The target is the ribosome maturation factor RimM from Chloroflexota: MISDAHQWTEEGSVEVPGTTEPRFIAIGRILRPHGVRGEVLVEVITDFPERFDVLEVAYLGYDNWHAVPYRVRTRRRHRAGVLLSFEGHPDRTSVEELRDMFVQIPIEEARPLPEGSYYAHELMGLDVITTEGEELGRISDVLFTAANDVYVVQTARGEILLPAIHQVIKEIDLAAGRMIVELLPGLLE

The starting design is a 66-residue minibinder: SFEELLKKYQAMREKIFNGEPPDKQEALDLAQEFNDFSDEELLSEALIKREERIMSELNELIQQIQ

In silico complex, binder last:
């Protein structure tokens, strides 16, 4: 039975959108099959790519709450990312359905980050306040780039993009649910 | 070079078109050669798409029981 116009729900199960802590964290994304022997090319998302060197189980899925475990058979570095293959998926045909899935690990297995580094899910929804006490808004997204991560702040007047650098990000207090920032000249234009 | 691999692929296709039975080991070897090339070279987006089409065709031959 396909659900009607309602939110996707089965009898006896309830999901609370936007307030439920994720079950998984993405470390990569499958771009495409590689060759004919069941390898997939994985784009590295994590700041800790060595994580792939010891990956035994990958949780594949399209979001941070729903994923299926796949035992990793082989893993090797590639100039465009990482090549993985999975037990039970020995050929190109068997991995075609895996395109665009995130490669994930359980959230409780996430490596503690160095001081001053945070996972995206830890930052979502934090109140952003300037060093002068002005409330800017809330973190709505984290963008990963080669140079710096970028925090997207949803304000009453639109989105502000803040580079995640010491000159801008002065304090992150997860317990209090807030981030203190200093707005540099030109940041807002 | 990619052009040399393309020539090998086209030669294999012509043999099959002319009635020769497909050779599974030849397809496997050629797929490996394309893999080795793409492992060593960054391909343009256009070449990636062309290689994916070729790999899909090689995979179909490999999956058939000869």
């Amino acid at each position: 039975m396909i659900s009607d116009a309602h939110q996707w729900t089965e009898e006896g199960s309830v999901e609370v959108p936007g307030t439920t802590e994720p079950r998984f964290i993405a470390i990569g994304r499958i771009l495409r099959p590689h060759g004919v022997r069941g390898e997939v090319l994985v784009e590295v998302i994590t700041d800790f790519p060595e994580r792939f060197d010891v990956l035994e189980v990958a949780y594949l899925g399209y979001d941070n709450w729903h994923a299926v475990p796949y035992r990793v058979r082989t893993r090797r570095r590639h100039r465009a990312g990482v090549l993985l293959s999975f037990e039970g998926h020995p050929d190109r045909t068997s991995v075609e359905e895996l395109r665009d899935m995130f490669v994930q690990i359980p959230i409780e297995e996430a490596r503690p980050l160095p001081e001053g580094s945070y996972y995206a899910h830890e930052l979502m929804g934090l109140d952003v306040i300037t060093t002068e006490g002005e409330e800017l808004g809330r973190i709505s997204d984290v963008l990963f780039t080669a140079a710096n991560d970028v925090y997207v702040v949803q304000t009453a007047r639109g989105e502000i993009l803040l580079p995640a650098i010491h000159q801008v990000i002065k304090e992150i207090d997860l317990a209090a649910g807030r981030m203190i920032v200093e707005l540099l000249p030109g940041l807002l234009e | 070079s990619f052009e040399e691999l393309l020539k090998k692929y086209q030669a294999m296709r012509e043999k099959i078109f002319n009635g020769e039975p497909p050779d599974k080991q030849e397809a496997l070897d050629l797929a490996q050669e394309f893999n080795d090339f793409s492992d060593e070279e960054l391909l343009s987006e256009a070449l990636i798409k062309r290689e994916e089409r070729i790999m899909s065709e090689l995979n179909e031959l490999i999956q058939q029981i000869q």

The site spans target Arg32 to Arg37, the strand and loop carrying Arg76, His78 and Arg79, and a stretch including Asp91, Arg92, Thr93 and Arg99. It is rich in arginine and histidine, and the binder meets it with its second and third helices. All structures and binding changes here are computed, not measured in the lab. Each design mutates the best binder so far, called the reference, and mutated positions always belong to the binder.

The first design changes Asp39 to Ala and Glu40 to Trp. Asp39 hydrogen-bonds to target His34, His78 and Arg79 and forms a salt bridge with Arg76, while Glu40 makes a backbone hydrogen bond to Arg79. Predicted recognition of the target is far poorer, and no reliable pose emerges. Losing the carboxylate's network is a likely cause, though the tryptophan may contribute.

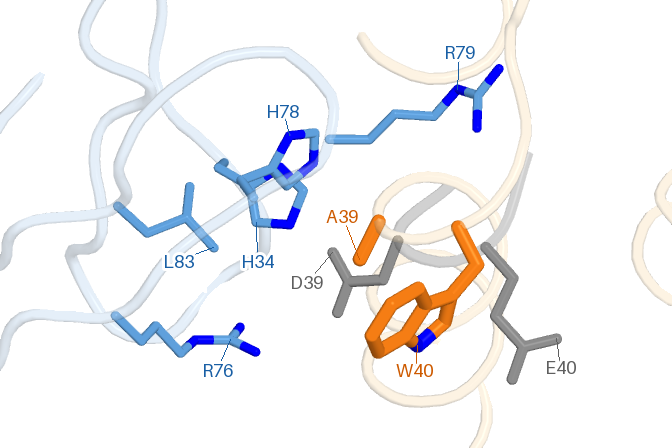
Asp39 to Ala and Glu40 to Trp near target His34, Arg76, His78 and Arg79, with old side chains gray, new ones orange and target residues blue. Each close-up shows one of several predicted models, with close polar atoms joined by dashes; the text follows the consensus of the predictions, so the two can differ.

Next come Ala31 to Leu, Glu52 to Lys and Ile62 to Trp. Ala31 and Ile62 rest on target Val36, and Glu52 lies against Arg32 while pairing with Arg92 and Arg99. The variant is predicted to lower affinity sharply, and its placement is uncertain. Lysine may repel the arginines, and the larger side chains may crowd Val36.

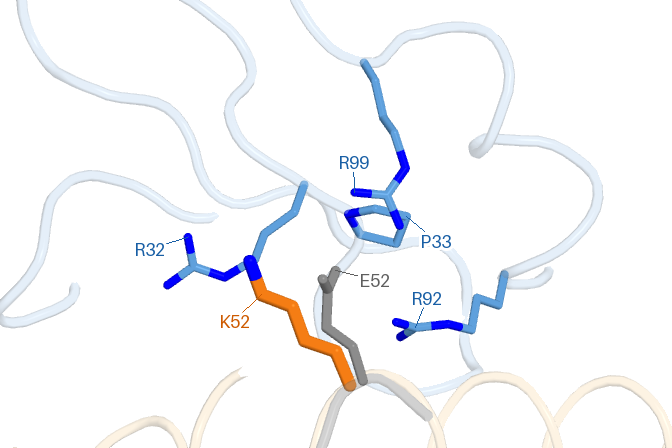
Glu52 to Lys, overlaid on the earlier pose, with target Arg32, Arg92 and Arg99.

Ser38 to Tyr replaces a small residue that grazes target His34 and His78. This binder is a weaker predicted hit than the reference. It has no dependable pose, perhaps because the ring is too bulky beside the histidines.

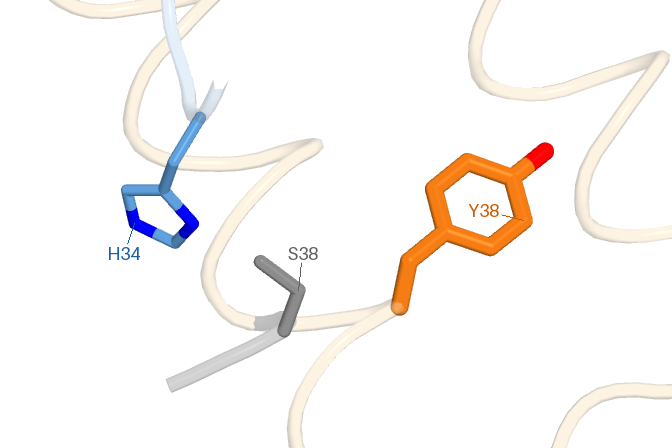
Ser38 to Tyr beside target His34.

Another design combines Glu41 to Arg, Glu52 to Asp and Gln63 to Leu. Glu41 brushes target Arg79, Glu52 bridges Arg92 and Arg99, and Gln63 hydrogen-bonds to Asp91. Modelled binding remains comparable, and the reference stays. Asp52 keeps both salt bridges but leaves target Arg32, Arg41 still only brushes Arg79, and Leu63 loses the hydrogen bond. The shorter acid apparently suffices.

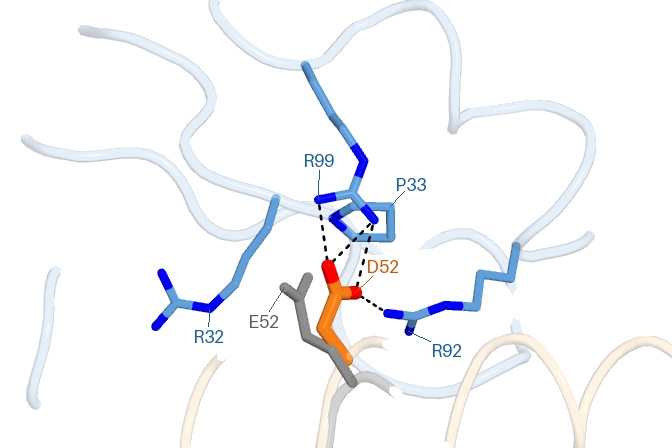
Glu52 to Asp with target Arg32, Arg92 and Arg99.

Gln25 to Glu alters a second-helix position with no lasting target contact. Predicted recognition is intact but no better, so the mutation is not kept. The glutamate also finds no partner, suggesting that negative charge does little this far from the site.

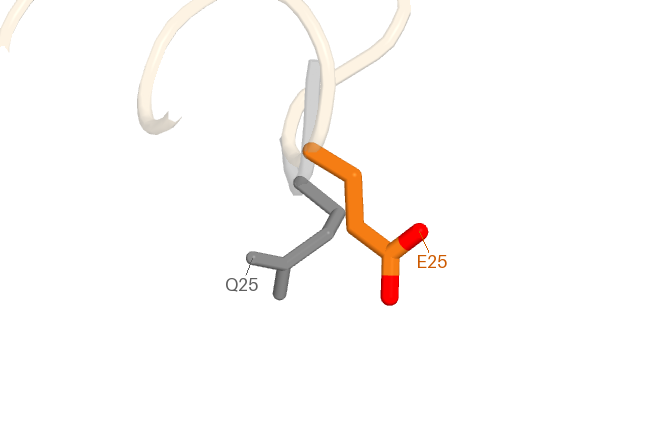
Gln25 to Glu, with no target residue close enough to draw.

Asp39 to Lys is paired with Gln63 to Glu, changing the partners of target His34, Arg76 and His78 and of target Asp91, respectively. The variant is computed to be strongly affinity-lowering and has no trustworthy pose. Either mutation could set like charges together, Lys39 facing target Arg76 and Glu63 facing Asp91.

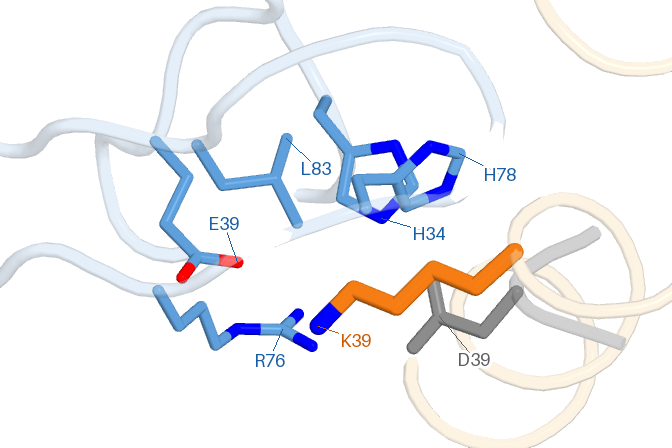
Asp39 to Lys, overlaid on the earlier pose, near target His34, Arg76 and His78.

Asp39 to Ile changes only the residue linking target His34, Arg76 and His78. The binder is a far weaker predicted hit, without a settled pose. This isolates the importance of Asp39, probably because a hydrocarbon side chain can replace neither its hydrogen bonds nor its salt bridge.

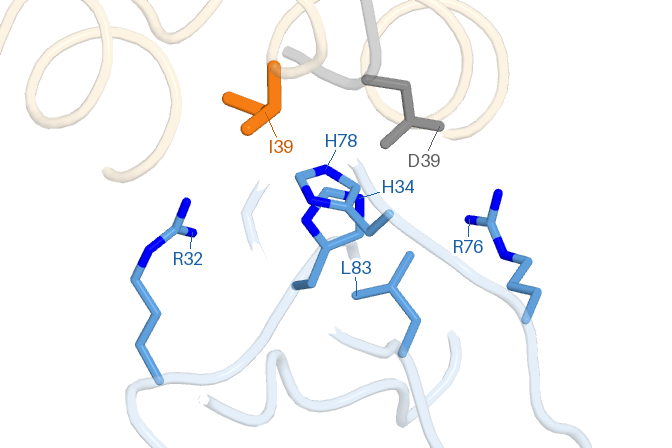
Asp39 to Ile among target His34, Arg76 and His78.

Ser38 to Asp returns to the light contact with target His34 and His78. Predicted binding improves, and this design becomes the reference. Asp38 now packs against His34. Compared with tyrosine, a compact acid plausibly suits both the space and the positive surroundings.

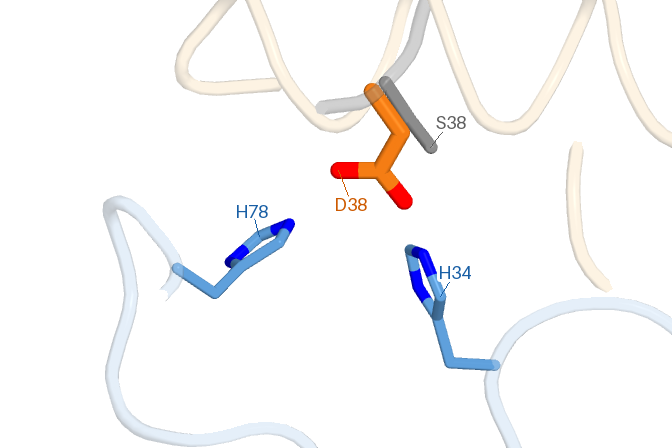
Ser38 to Asp beside target His34 and His78.

On that background come Glu41 to Gln, Leu42 to Glu and Glu52 to Asp. The two loop residues skim target Arg79, while Glu52 contacts Arg32, Arg92 and Arg99. Recognition is predicted to be better, and all three mutations carry forward. Gln41 makes a backbone hydrogen bond to target Arg79 as Glu40 loses its own, and Glu42 stays peripheral. Asp52 leaves target Arg32, keeps its salt bridges and adds a backbone hydrogen bond to Arg92. Asp38 trades its packing on target His34 for a salt bridge and backbone hydrogen bond with Arg79. A firmer hold on the arginines may explain the gain, but no single mutation can be credited.

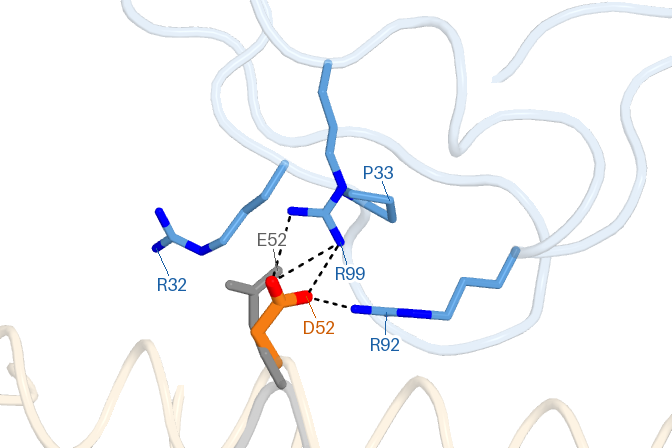
Glu52 to Asp amid target Arg32, Arg92 and Arg99.

The next design has Asn35 to Ile, Glu42 to Lys and Met55 to Gly. Asn35 lies on target His34 and hydrogen-bonds to the Gly35 backbone, Glu42 grazes Arg79, and Met55 covers Gly35 and Arg92. Expected affinity falls steeply, with no reliable pose. Glycine removes packing and tends to destabilize helices, though the other mutations may also hurt.

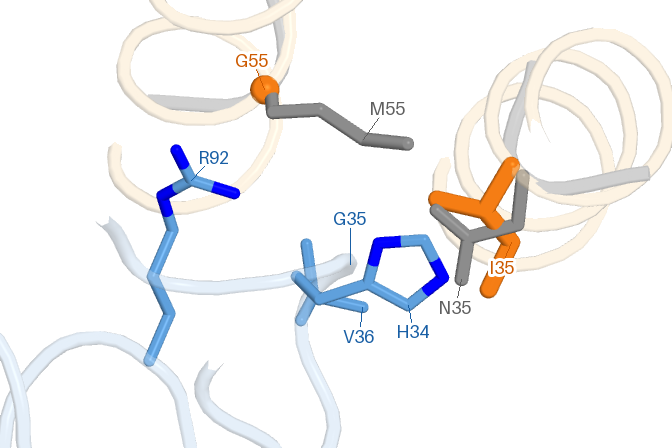
Asn35 to Ile and Met55 to Gly near target His34, Gly35, Val36 and Arg92.

Leu28 to Tyr accompanies Met55 to Tyr. Leu28 just reaches target Val36 and Arg37, and Met55 sits on Gly35 and Arg92. This binder is a stronger predicted hit and becomes the reference. Tyr28 packs against Val36 and Arg37, and Tyr55 keeps the methionine's partners. Asp38 regains target His34, while Asn35 loses its contacts. Flat rings lie well against arginine and exposed backbone, so either tyrosine could be helping.

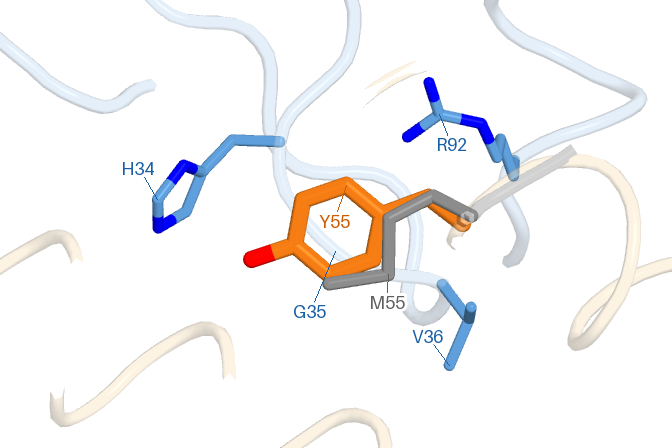
Met55 to Tyr with target Gly35, Val36 and Arg92.

Glu42 to Gln, Leu43 to Phe and Asn59 to His follow. The loop pair lightly touches target Arg79, whereas Asn59 packs on Arg92 and hydrogen-bonds to Thr93. Modelled binding deteriorates greatly, leaving the pose uncertain. Histidine may fit poorly in the asparagine's place, but the loop mutations cannot be excluded.

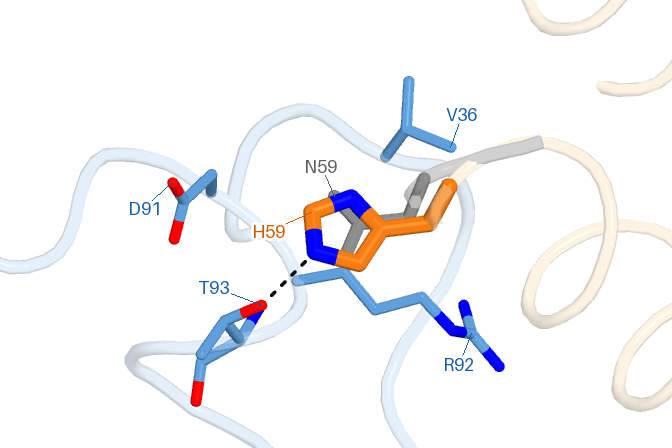
Asn59 to His near target Asp91, Arg92 and Thr93.

Arg13 to Met and Phe37 to Tyr, at positions without steady target contact, are joined by Glu40 to Lys, which alters a marginal contact with target Arg79. Predicted recognition is better, and all three enter the reference. Met13 and Tyr37 remain off the interface and Lys40 remains marginal, so the contacts do not explain the gain.

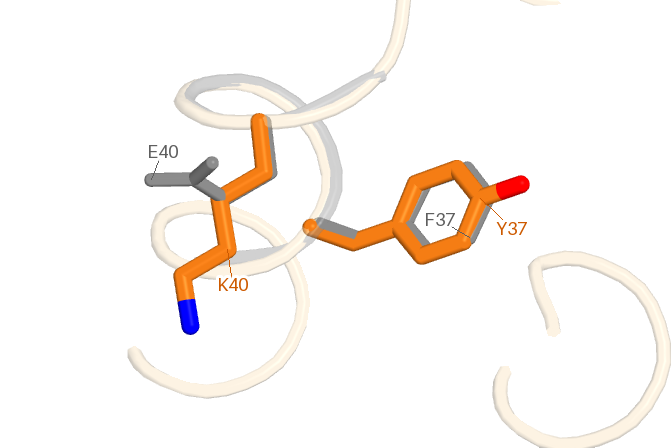
Glu40 to Lys and Phe37 to Tyr, with no target residue near enough to draw.

Then come Asp38 to Leu, Ile48 to Trp and Gln63 to Lys. Asp38 by now engages target His34, His78 and Arg79, Ile48 rests on Arg32, and Gln63 only grazes Asp91 and Thr93. The variant is predicted to lose much affinity and has no dependable placement. Leucine cannot make Asp38's salt bridge, and tryptophan may be too large beside target Arg32.

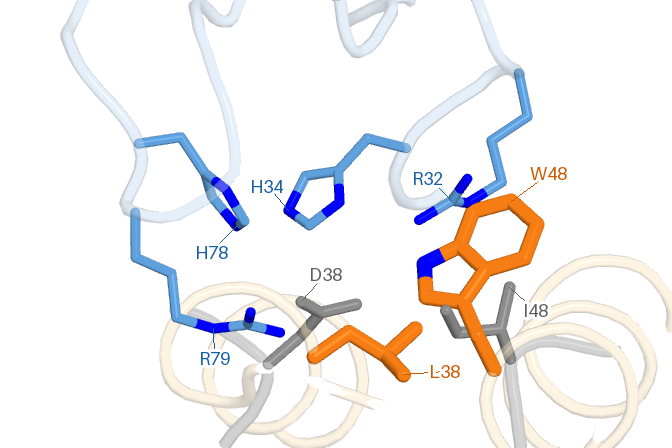
Asp38 to Leu and Ile48 to Trp, overlaid on the earlier pose, with target Arg32, His34, His78 and Arg79.

Glu42 to Tyr, Tyr55 to Leu and Asn59 to Leu are tried together. Glu42 skims target Arg79, Tyr55 covers Gly35 and Arg92, and Asn59 contacts Arg92 and Thr93. The binder is a far weaker predicted hit, with no settled pose. Leu59 cannot keep the side-chain hydrogen bonding of asparagine, and branched Leu55 may fit less well than methionine or tyrosine.

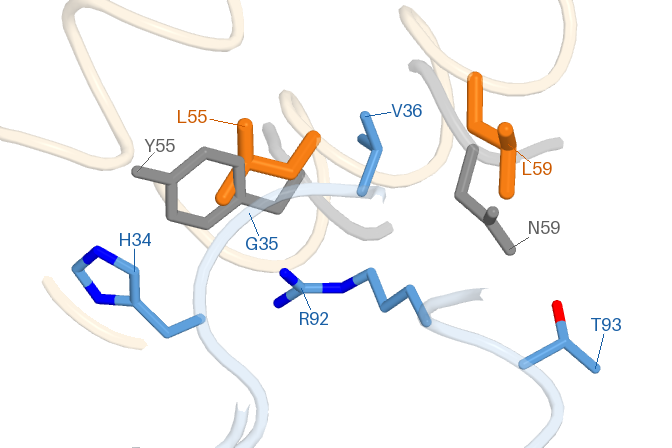
Tyr55 to Leu and Asn59 to Leu near target Gly35, Arg92 and Thr93.

Another combination is Asp39 to Tyr, Ile48 to Met and Asp52 to Asn. Asp39 holds target His34, Arg76 and His78, Ile48 touches Arg32, and Asp52 pairs with Arg92 and Arg99. Computed binding deteriorates sharply, and no credible pose appears. Neutralizing both acids removes salt bridges in separate parts of the site, which probably matters most.

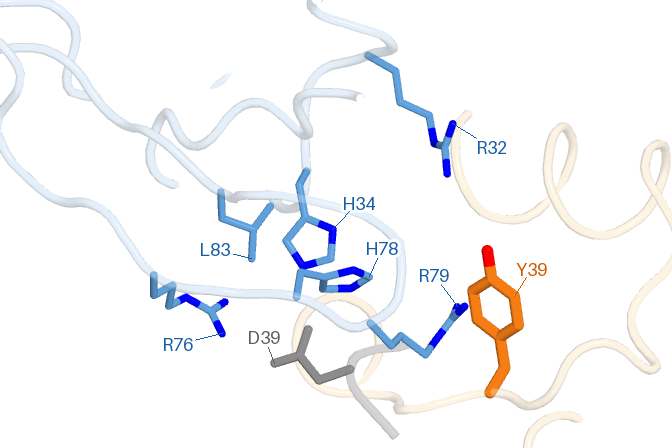
Asp39 to Tyr, overlaid on the earlier pose, among target His34, Arg76, His78 and Arg79.

Gln41 to Glu comes with Tyr55 to Phe and Gln63 to Arg. Gln41 makes a backbone hydrogen bond to target Arg79, Tyr55 lies on Gly35 and Arg92, and Gln63 brushes Asp91 and Thr93. Predicted recognition is far poorer. Yet Glu41 and Phe55 keep those contacts and Arg63 still brushes Thr93, so the interface offers no clear explanation.

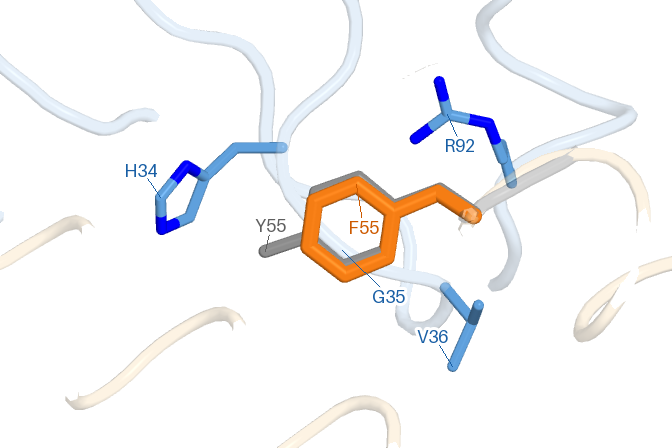
Tyr55 to Phe with target Gly35, Val36 and Arg92.

Gln41 to Glu is also combined with Glu42 to Leu and Ser56 to Ala. Gln41 bonds to target Arg79, Glu42 grazes it, and Ser56 just reaches Arg92 and Glu96. The variant is expected to be strongly affinity-lowering, and its pose is unreliable. Earlier references carried both Glu41 and Leu42, so the cause is unclear and may depend on the surrounding sequence.

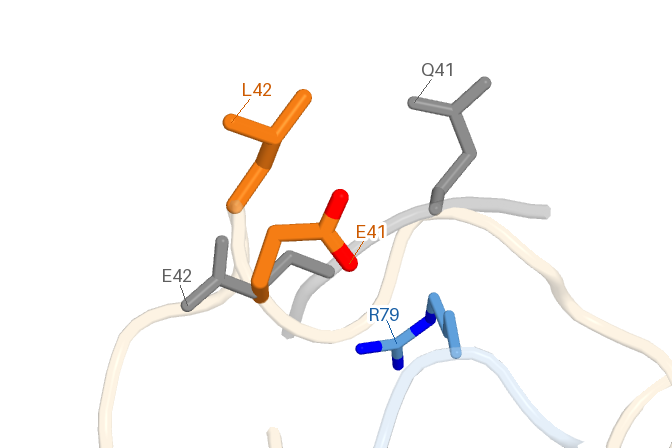
Glu42 to Leu and Gln41 to Glu, overlaid on the earlier pose, beside target Arg79.

The best design overall is the reference that gained Met13, Tyr37 and Lys40: SFEELLKKYQAMMEKIFNGEPPDKQEAYDLAQEFNDYDDKQELSEALIKREDRIYSELNELIQQIQ

It also carries Tyr28, Asp38, Gln41, Glu42, Asp52 and Tyr55. It is predicted to bind far better than the start, with a confidently modelled interface.

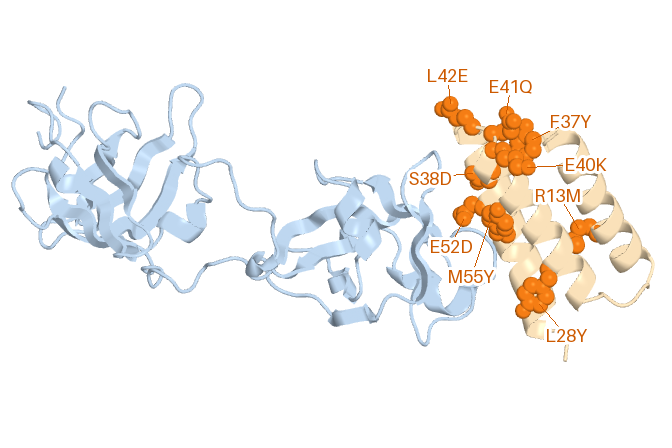
The final complex, with the target pale blue, the binder pale orange and side chains that differ from the start as orange spheres.

Against this target, the predictions favor acids placed directly against the basic residues. Binder Asp39 serves target His34, Arg76 and His78, Asp38 engages both histidines and Arg79, and an acid at binder position 52 bridges Arg92 and Arg99. Single mutations support the first two, while the rest of the evidence comes from combinations.

Around these acids, the predictions favor binder Tyr28, Ala31 and Ile62 on target Val36, Ile48 on Arg32, and Tyr55 over Gly35 and Arg92. Polar binder residues complete the interface, Asn59 at target Thr93 and Gln41 at Arg79. They argue against removing or reversing the charge at binder positions 39 and 52, putting bulky side chains at 38, or replacing Asn59, and they show no benefit from extra negative charge at position 25, away from the site.